Substitutions in a minibinder against a bacterial acylphosphatase

The target was a bacterial acylphosphatase with the sequence: MIVHGRVQGVGFRDWTQRMAQSHGVSGWCRNRRDQTVEISVSGNREAVEAFRDEVENGPSMAKVERVEASESEERHSGAFEIRPTA

The starting design was a 92-residue minibinder with the sequence: SRERRERLLRLVERVLRRLAGEGVPPEPVRALAEAVQRGAPEPELRRAVERLAPHLDPARVERLRSAVEFASPEPDPQRRAFAFLRFLLANQ

Here is the predicted structure of the unmutated complex.
């Protein structure tokens, strides 16, 4: 997923990590230099769908304008992580 | 947006139908899903759960009641809908 909008510098990645834990999904997120946030997520199909829909809603301090979703062959396990800016 | 609301409604209904199982009438399931998607107040959600309750075993009814209670402190309707859904999916 690539998240567009006012999503950097507003606590969005920390909130995303909390939502991932709550939905029981694994993966990571990171800032990108183009001011987007990249998210890679694995889990139960319905949990991933719910997580994506909540990310589209976003926290109150962020403005999510668009989410680009794509299928990924990456599989994740364990805790959802915040990775260094790419 | 209307598309996002419709997508959320379909997801909530799909999760509720799986929890309910086969042989449960679709109308009370849909009614609860619509109330959840709107982020309806706790009394309305509880009434929708109780309409579904005669068709479910007690453990499933209690799971739904707990989901309503878990979501109730959230004042924003959309965040309340997501809290309800998180509760159900986390306890699968």
């Amino acid at each position: 997923m690539i998240v567009h909008g006012r999503v950097q510098g507003v606590g969005f990645r920390d909130w995303t990590q909390r939502m991932a834990q709550s939905h029981g999904v694994s993966g990571w997120c990171r800032n990108r230099r183009d001011q987007t946030v990249e998210i890679s997520v694995s889990g139960n199909r319905e949990a991933v769908e719910a997580f994506r829909d909540e990310v589209e809603n976003g926290p109150s301090m962020a403005k999510v304008e668009r989410v680009e979703a794509s299928e990924s062959e990456e599989r994740h396990s364990g805790a959802f992580e915040i990775r260094p800016t790419a | 947006s209307r598309e996002r609301r419709e997508r959320l409604l379909r997801l909530v209904e799909r999760v509720l139908r799986r929890l309910a199982g086969e042989g449960v009438p679709p109308e009370p399931v849909r009614a609860l899903a619509e109330a959840v998607q709107r982020g309806a107040p706790e009394p309305e959600l509880r009434r929708a759960v109780e309409r579904l309750a005669p068709h479910l075993d007690p453990a499933r009814v209690e799971r739904l009641r707990s989901a309503v209670e878990f979501a109730s402190p959230e004042p924003d309707p959309q965040r309340r809908a997501f809290a309800f859904l998180r509760f159900l999916l986390a306890n699968q």

The site was largely helical and acidic. Binder helix 1 faced target E46, E49, A50, D53 and E56, while binder helix 5 reached target M19, S22, H23, E54, N57 and the loop from G58 to S60. All structures, and all judgments of stronger, weaker or unchanged binding, were computed rather than measured. Each round made one or two substitutions in the running best, initially the starting design.

In round 1, L8H with R18Y appeared to lower predicted affinity. Binder L8 had no steady target contact, whereas R18, also on helix 1, formed a salt bridge with target E46. The variant could not be placed confidently on the target. Loss of the charge pair is a plausible cause, but the two substitutions were not separated.

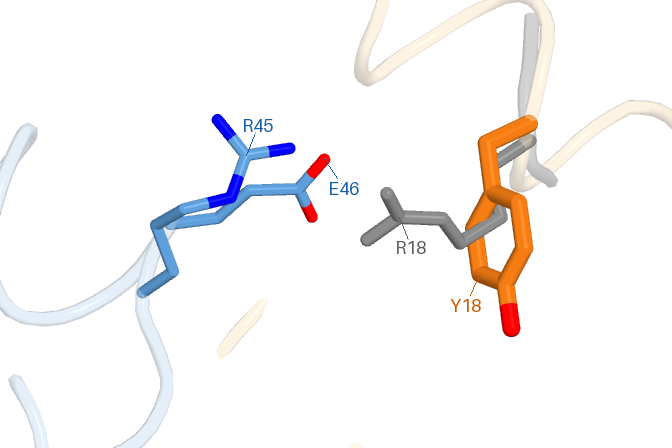
R18Y overlaid on the earlier pose near target R45 and E46, with the old side chain gray, the new one orange and target residues blue. The close-ups each come from a single predicted structure, whose polar contacts are dashed; some don't hold up in repeat predictions, and the text doesn't count them.

In round 2, the computed effect of L85K with R86A on binding was unfavorable. On binder helix 5, L85 had rested against target A50, and R86 had lain along target M19, S22 and H23 while pairing with E54. No reliable binding mode emerged. Either the new charge beside alanine or the removal of the long arginine could have been responsible.

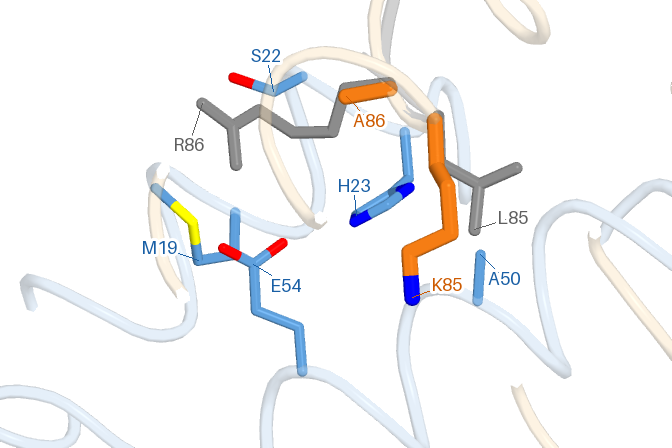
L85K and R86A overlaid on the earlier pose, with target M19, S22, H23, A50 and E54.

Round 3 compared an L11V and R79F variant with the running best, and the better predicted binder was the running best. Binder L11 had nestled among target E46, E49 and A50, while R79 hydrogen-bonded to the backbone of target G58 and touched S60. The variant's placement was uncertain. Valine has less reach and phenylalanine cannot donate that hydrogen bond, so either may have contributed.

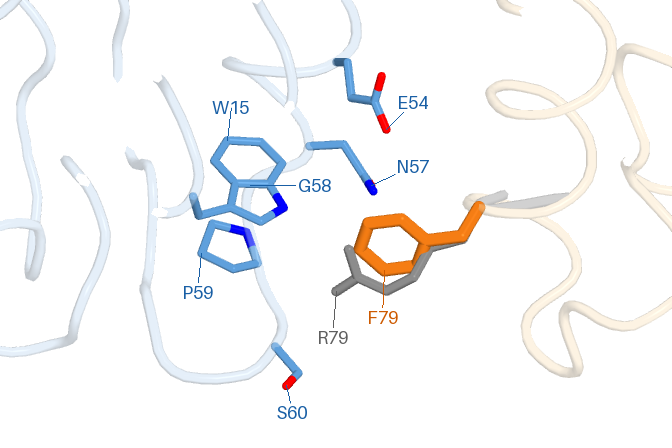
R79F overlaid on the earlier pose, with target W15, E54 and N57 through S60.

In round 4, L89R seemed to leave modelled affinity lower. Binder L89, on helix 5, had packed against target E46. An arginine might be expected to pair with that glutamate, but no dependable complex was obtained, and the contacts did not explain the loss.

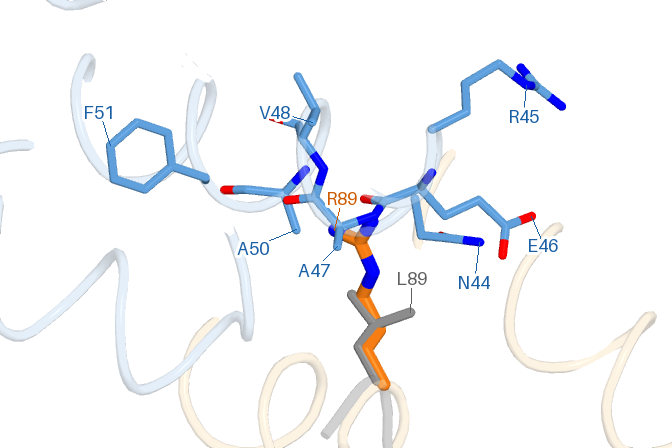
L89R overlaid on the earlier pose, with target residues including E46, A47 and A50.

The predicted effect of R14F in round 5 was unfavorable. Binder R14, on helix 1, had formed salt bridges with target E46 and E49 despite the nearby positive charge of target R45. The variant had no well-defined position on the target, suggesting that the bridges were worth more than relief from the repulsion.

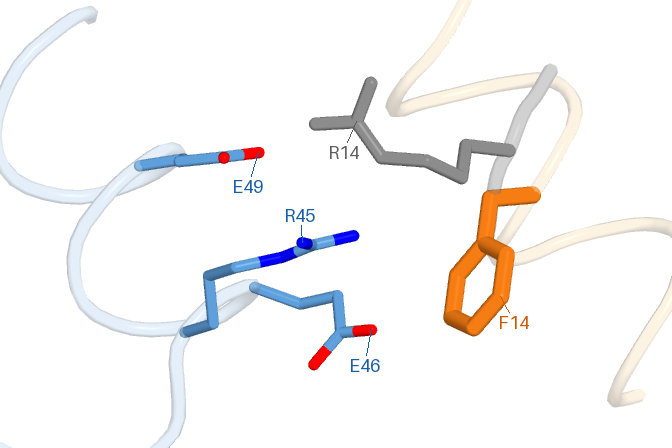
R14F with target R45, E46 and E49.

In round 6, between the running best and the F82G variant, the better predicted binder was the variant, by a large margin. Binder F82, on helix 5, had pressed against target D53, E54 and N57, whereas glycine only grazed E54. Binder R4 gained a salt bridge with target D53 and hydrogen bonds to the D53 backbone and N57. Meanwhile, binder R7 lost its bridge to target D53, and binder L85 its contact with target A50. The bulky ring probably suited this polar patch poorly, and removing it may have let the helices settle differently. F82G was carried forward.

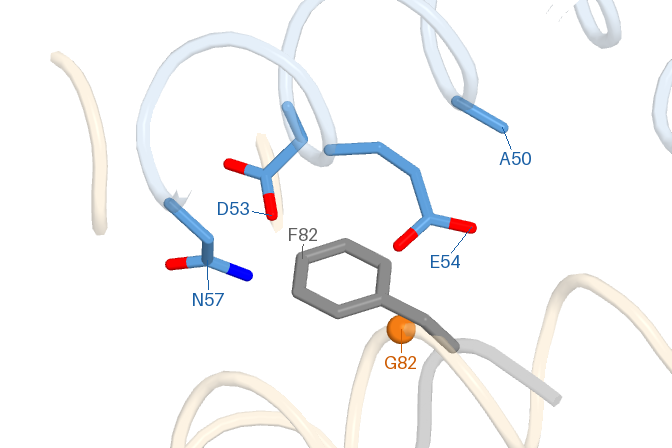
F82G with target A50, D53, E54 and N57.

Round 7 tested L89R on the new running best, and it appeared to lower predicted affinity. Binder L89 now only brushed target E46 and A50. The arginine hydrogen-bonded to the side chain and backbone of target H23, packed against E46 and A47, and paired with E46. Binder R4 also gained a salt bridge with target E56. These added contacts did not account for the decline.

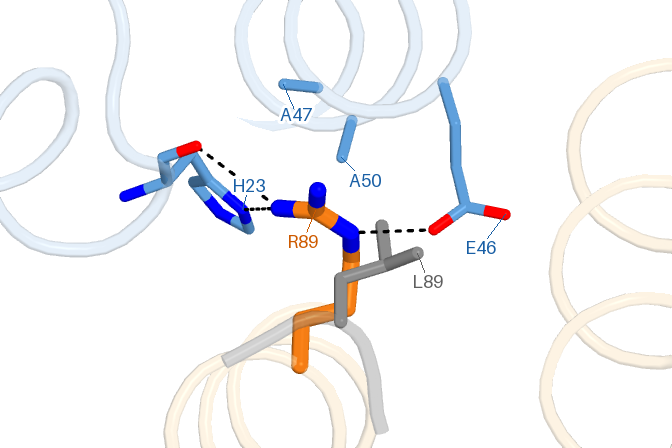
L89R with target H23, E46, A47 and A50.

In round 8, the computed effect of R30S with L89R was roughly neutral, and the running best was retained. Binder position 30, on helix 2, had no steady target contact before or after. R89 again replaced the leucine's marginal contacts with a hydrogen bond to target H23, packing against E46 and A47, and a bridge to E46, while binder R4 again paired with target E56. The contacts left the difference from round 7 unexplained.

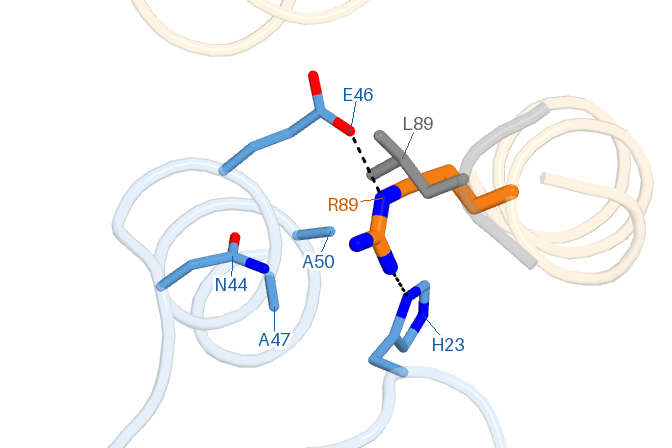
L89R with target H23, N44, E46, A47 and A50.

Round 9 set R7E against the running best, which was by far the better predicted binder. Binder R7, on helix 1, had paired with target E56 while lying near target R52. No trustworthy pose was found for the variant. Charge reversal probably turned attraction to E56 into repulsion, which any pairing with R52 could not offset.

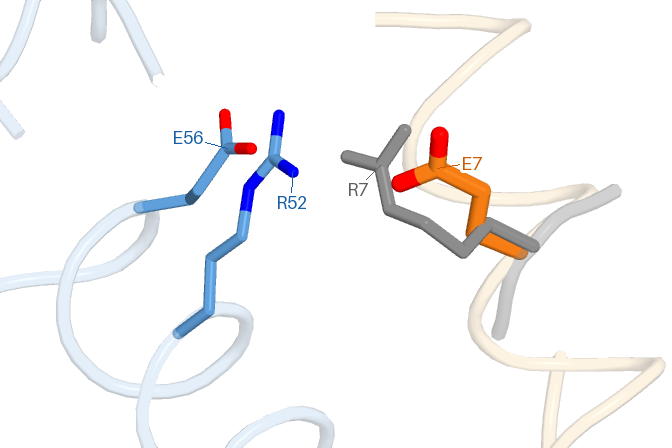
R7E overlaid on the earlier pose, with target R52 and E56.

In round 10, P73A with L89R appeared to raise predicted affinity, and both were carried forward. Binder position 73, on helix 4, made no steady target contact as either residue. Where L89 had skimmed target E46 and A50, R89 lay against target H23 and hydrogen-bonded to its backbone, without bridging to E46. Binder R79 lost a hydrogen bond to the backbone of target N57. Only P73A distinguished this variant from that of round 7, so it helped in the presence of R89, perhaps by easing a backbone constraint ahead of helix 5. It was not tested alone.

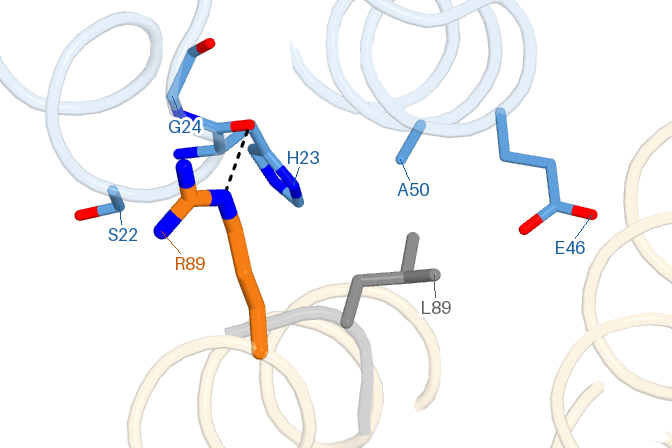
L89R with target S22, H23, G24, E46 and A50.

The modelled effect of G82N in round 11 was favorable, and the variant became the running best. Binder G82 had scarcely reached target H23 and E54. Asparagine hydrogen-bonded to target D53 and N57 and packed against E54, and binder R79 regained its bond to the target N57 backbone. A compact amide apparently filled this polar space with hydrogen bonds that neither glycine nor the phenylalanine ring could supply.

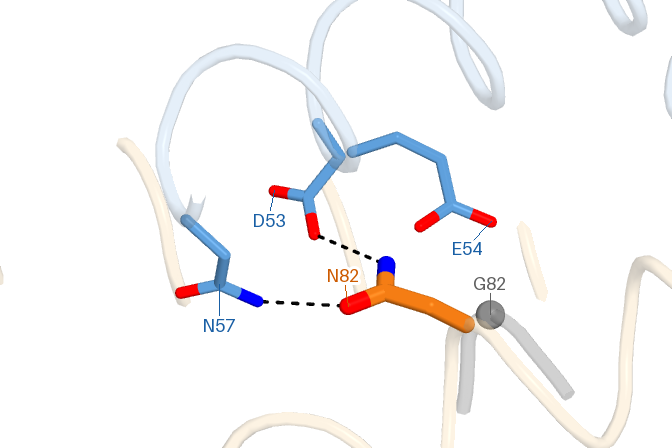
G82N with target D53, E54 and N57.

In round 12, neither the running best nor a variant carrying R2A and R18K was clearly the better predicted binder, so the pair was not kept. Binder position 2 had no stable target contact either way, and K18 preserved the salt bridge with target E46. Packing against that glutamate shifted from binder R14 to V15. Lysine seemed an adequate source of positive charge here.

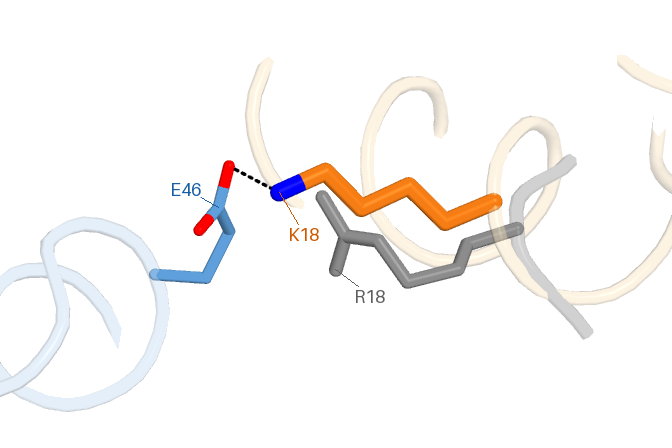
R18K with target E46.

In round 13, L11R left predicted affinity far lower. Binder L11 had fitted against target E46, E49 and A50, and the variant could not be positioned with confidence. Despite the neighboring acids, this spot probably needs a nonpolar side chain to cover the alanine and the glutamates' aliphatic stems.

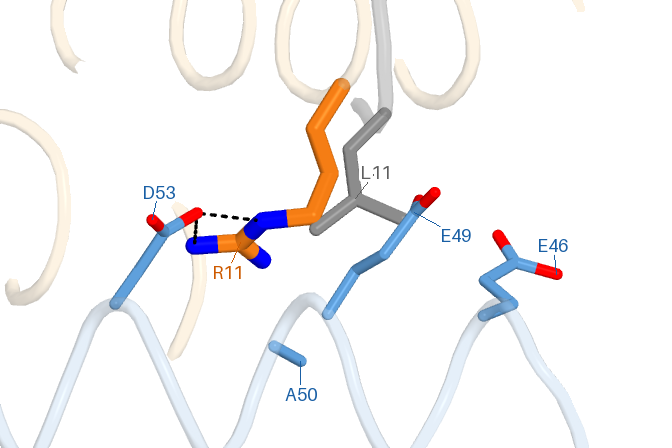
L11R with target E46, E49, A50 and D53.

The computed effect of R79F alone, in round 14, was strongly unfavorable. Binder R79 had lain against target N57 and hydrogen-bonded to the backbones of N57 and G58. The variant gave no reliable complex. Arginine can donate to carbonyls exposed where a helix gives way to a loop, and losing that ability was the likely cost.

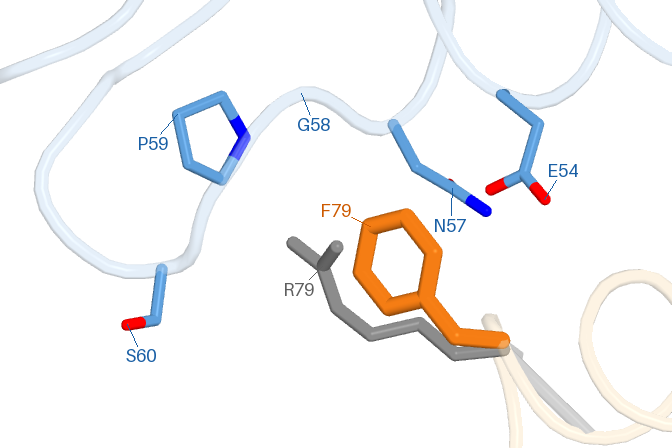
R79F overlaid on the earlier pose, with target E54 and N57 through S60.

In round 15, the running best was a far better predicted binder than the R79Y variant. The substitution removed the same arginine from the backbones of target N57 and G58, and the binding mode was again unresolved. A hydroxyl on a rigid ring apparently could not replace a flexible, charged donor.

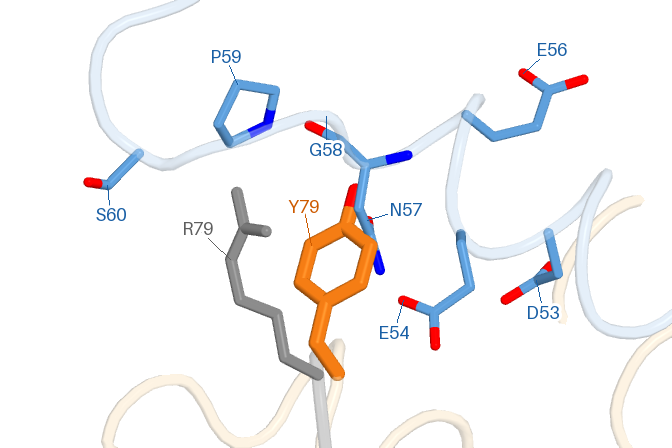
R79Y overlaid on the earlier pose, with target D53, E54 and E56 through S60.

In round 16, R86P appeared to lower modelled affinity sharply. Binder R86 had covered target M19, S22 and H23 and bridged to E54, and no convincing arrangement was found without it. Proline lacks both the reach and the charge, and may also have distorted helix 5.

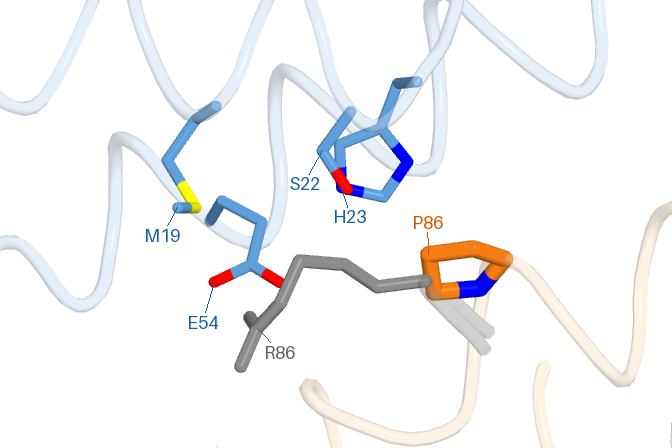
R86P with target M19, S22, H23 and E54.

In round 17, the predicted effect of R14Q with R86T was strongly unfavorable. Binder R14 had packed against target E46 and paired with E49, while binder R86 held target M19, S22, H23 and E54. The variant's pose was uncertain. Each contacting helix lost a positive charge, so the decline could not be assigned to either substitution.

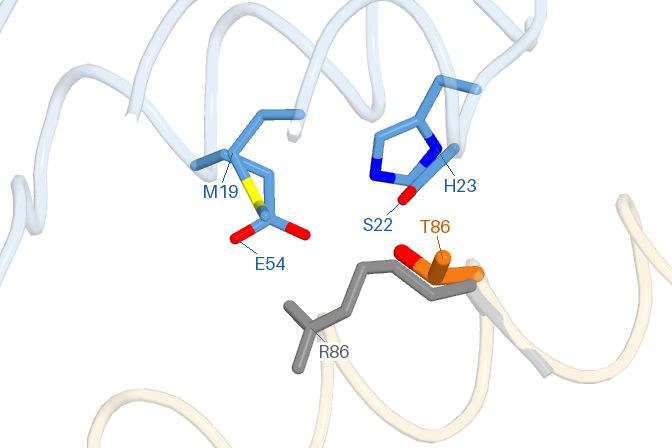
R86T overlaid on the earlier pose, with target M19, S22, H23 and E54.

Round 18 compared an R18K and P28V variant with the running best, and neither was clearly the better predicted binder. Binder position 28, on helix 2, had no steady target contact as either residue. K18 again maintained the bridge to target E46, against which binder V15 gained packing. The substitutions were not carried forward.

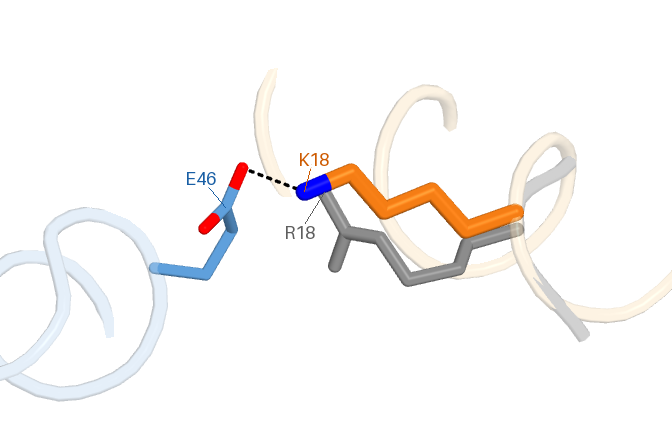
R18K with target E46.

The best design overall came from round 11. It differed from the start by P73A, F82N and L89R, had a confidently modelled interface, and was predicted to bind far better.

Its sequence was: SRERRERLLRLVERVLRRLAGEGVPPEPVRALAEAVQRGAPEPELRRAVERLAPHLDPARVERLRSAVEFASAEPDPQRRANAFLRFLRANQ

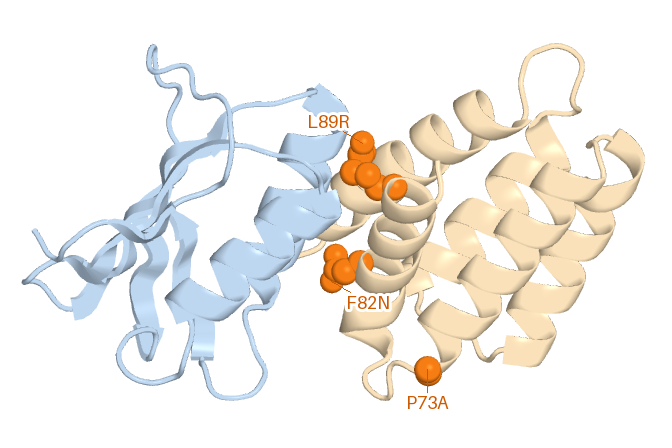
The whole final complex, with the target pale blue, the binder pale orange and the side chains that differ from the start as orange spheres.

Against this target, the predictions favor positive side chains arranged around a nonpolar contact. On binder helix 1, R4 pairs with target D53, R14 with target E49 and R18 with target E46, and lysine appears acceptable at position 18. Binder position 11 favors leucine over target A50. Glutamate is disfavored at binder position 7, although R7 was not among the final contacts.

On binder helix 5, the predictions favor arginine at 79 for the backbones of target N57 and G58, a compact polar residue such as asparagine at 82 for target D53 and N57, and arginine at 86 for target M19, S22, H23 and E54. Binder R89, against target H23, was part of an improvement only alongside A73. The predictions argue against aromatic rings at binder positions 14, 79 and 82, arginine at 11 and proline at 86, and against assuming that an extra salt bridge will strengthen binding.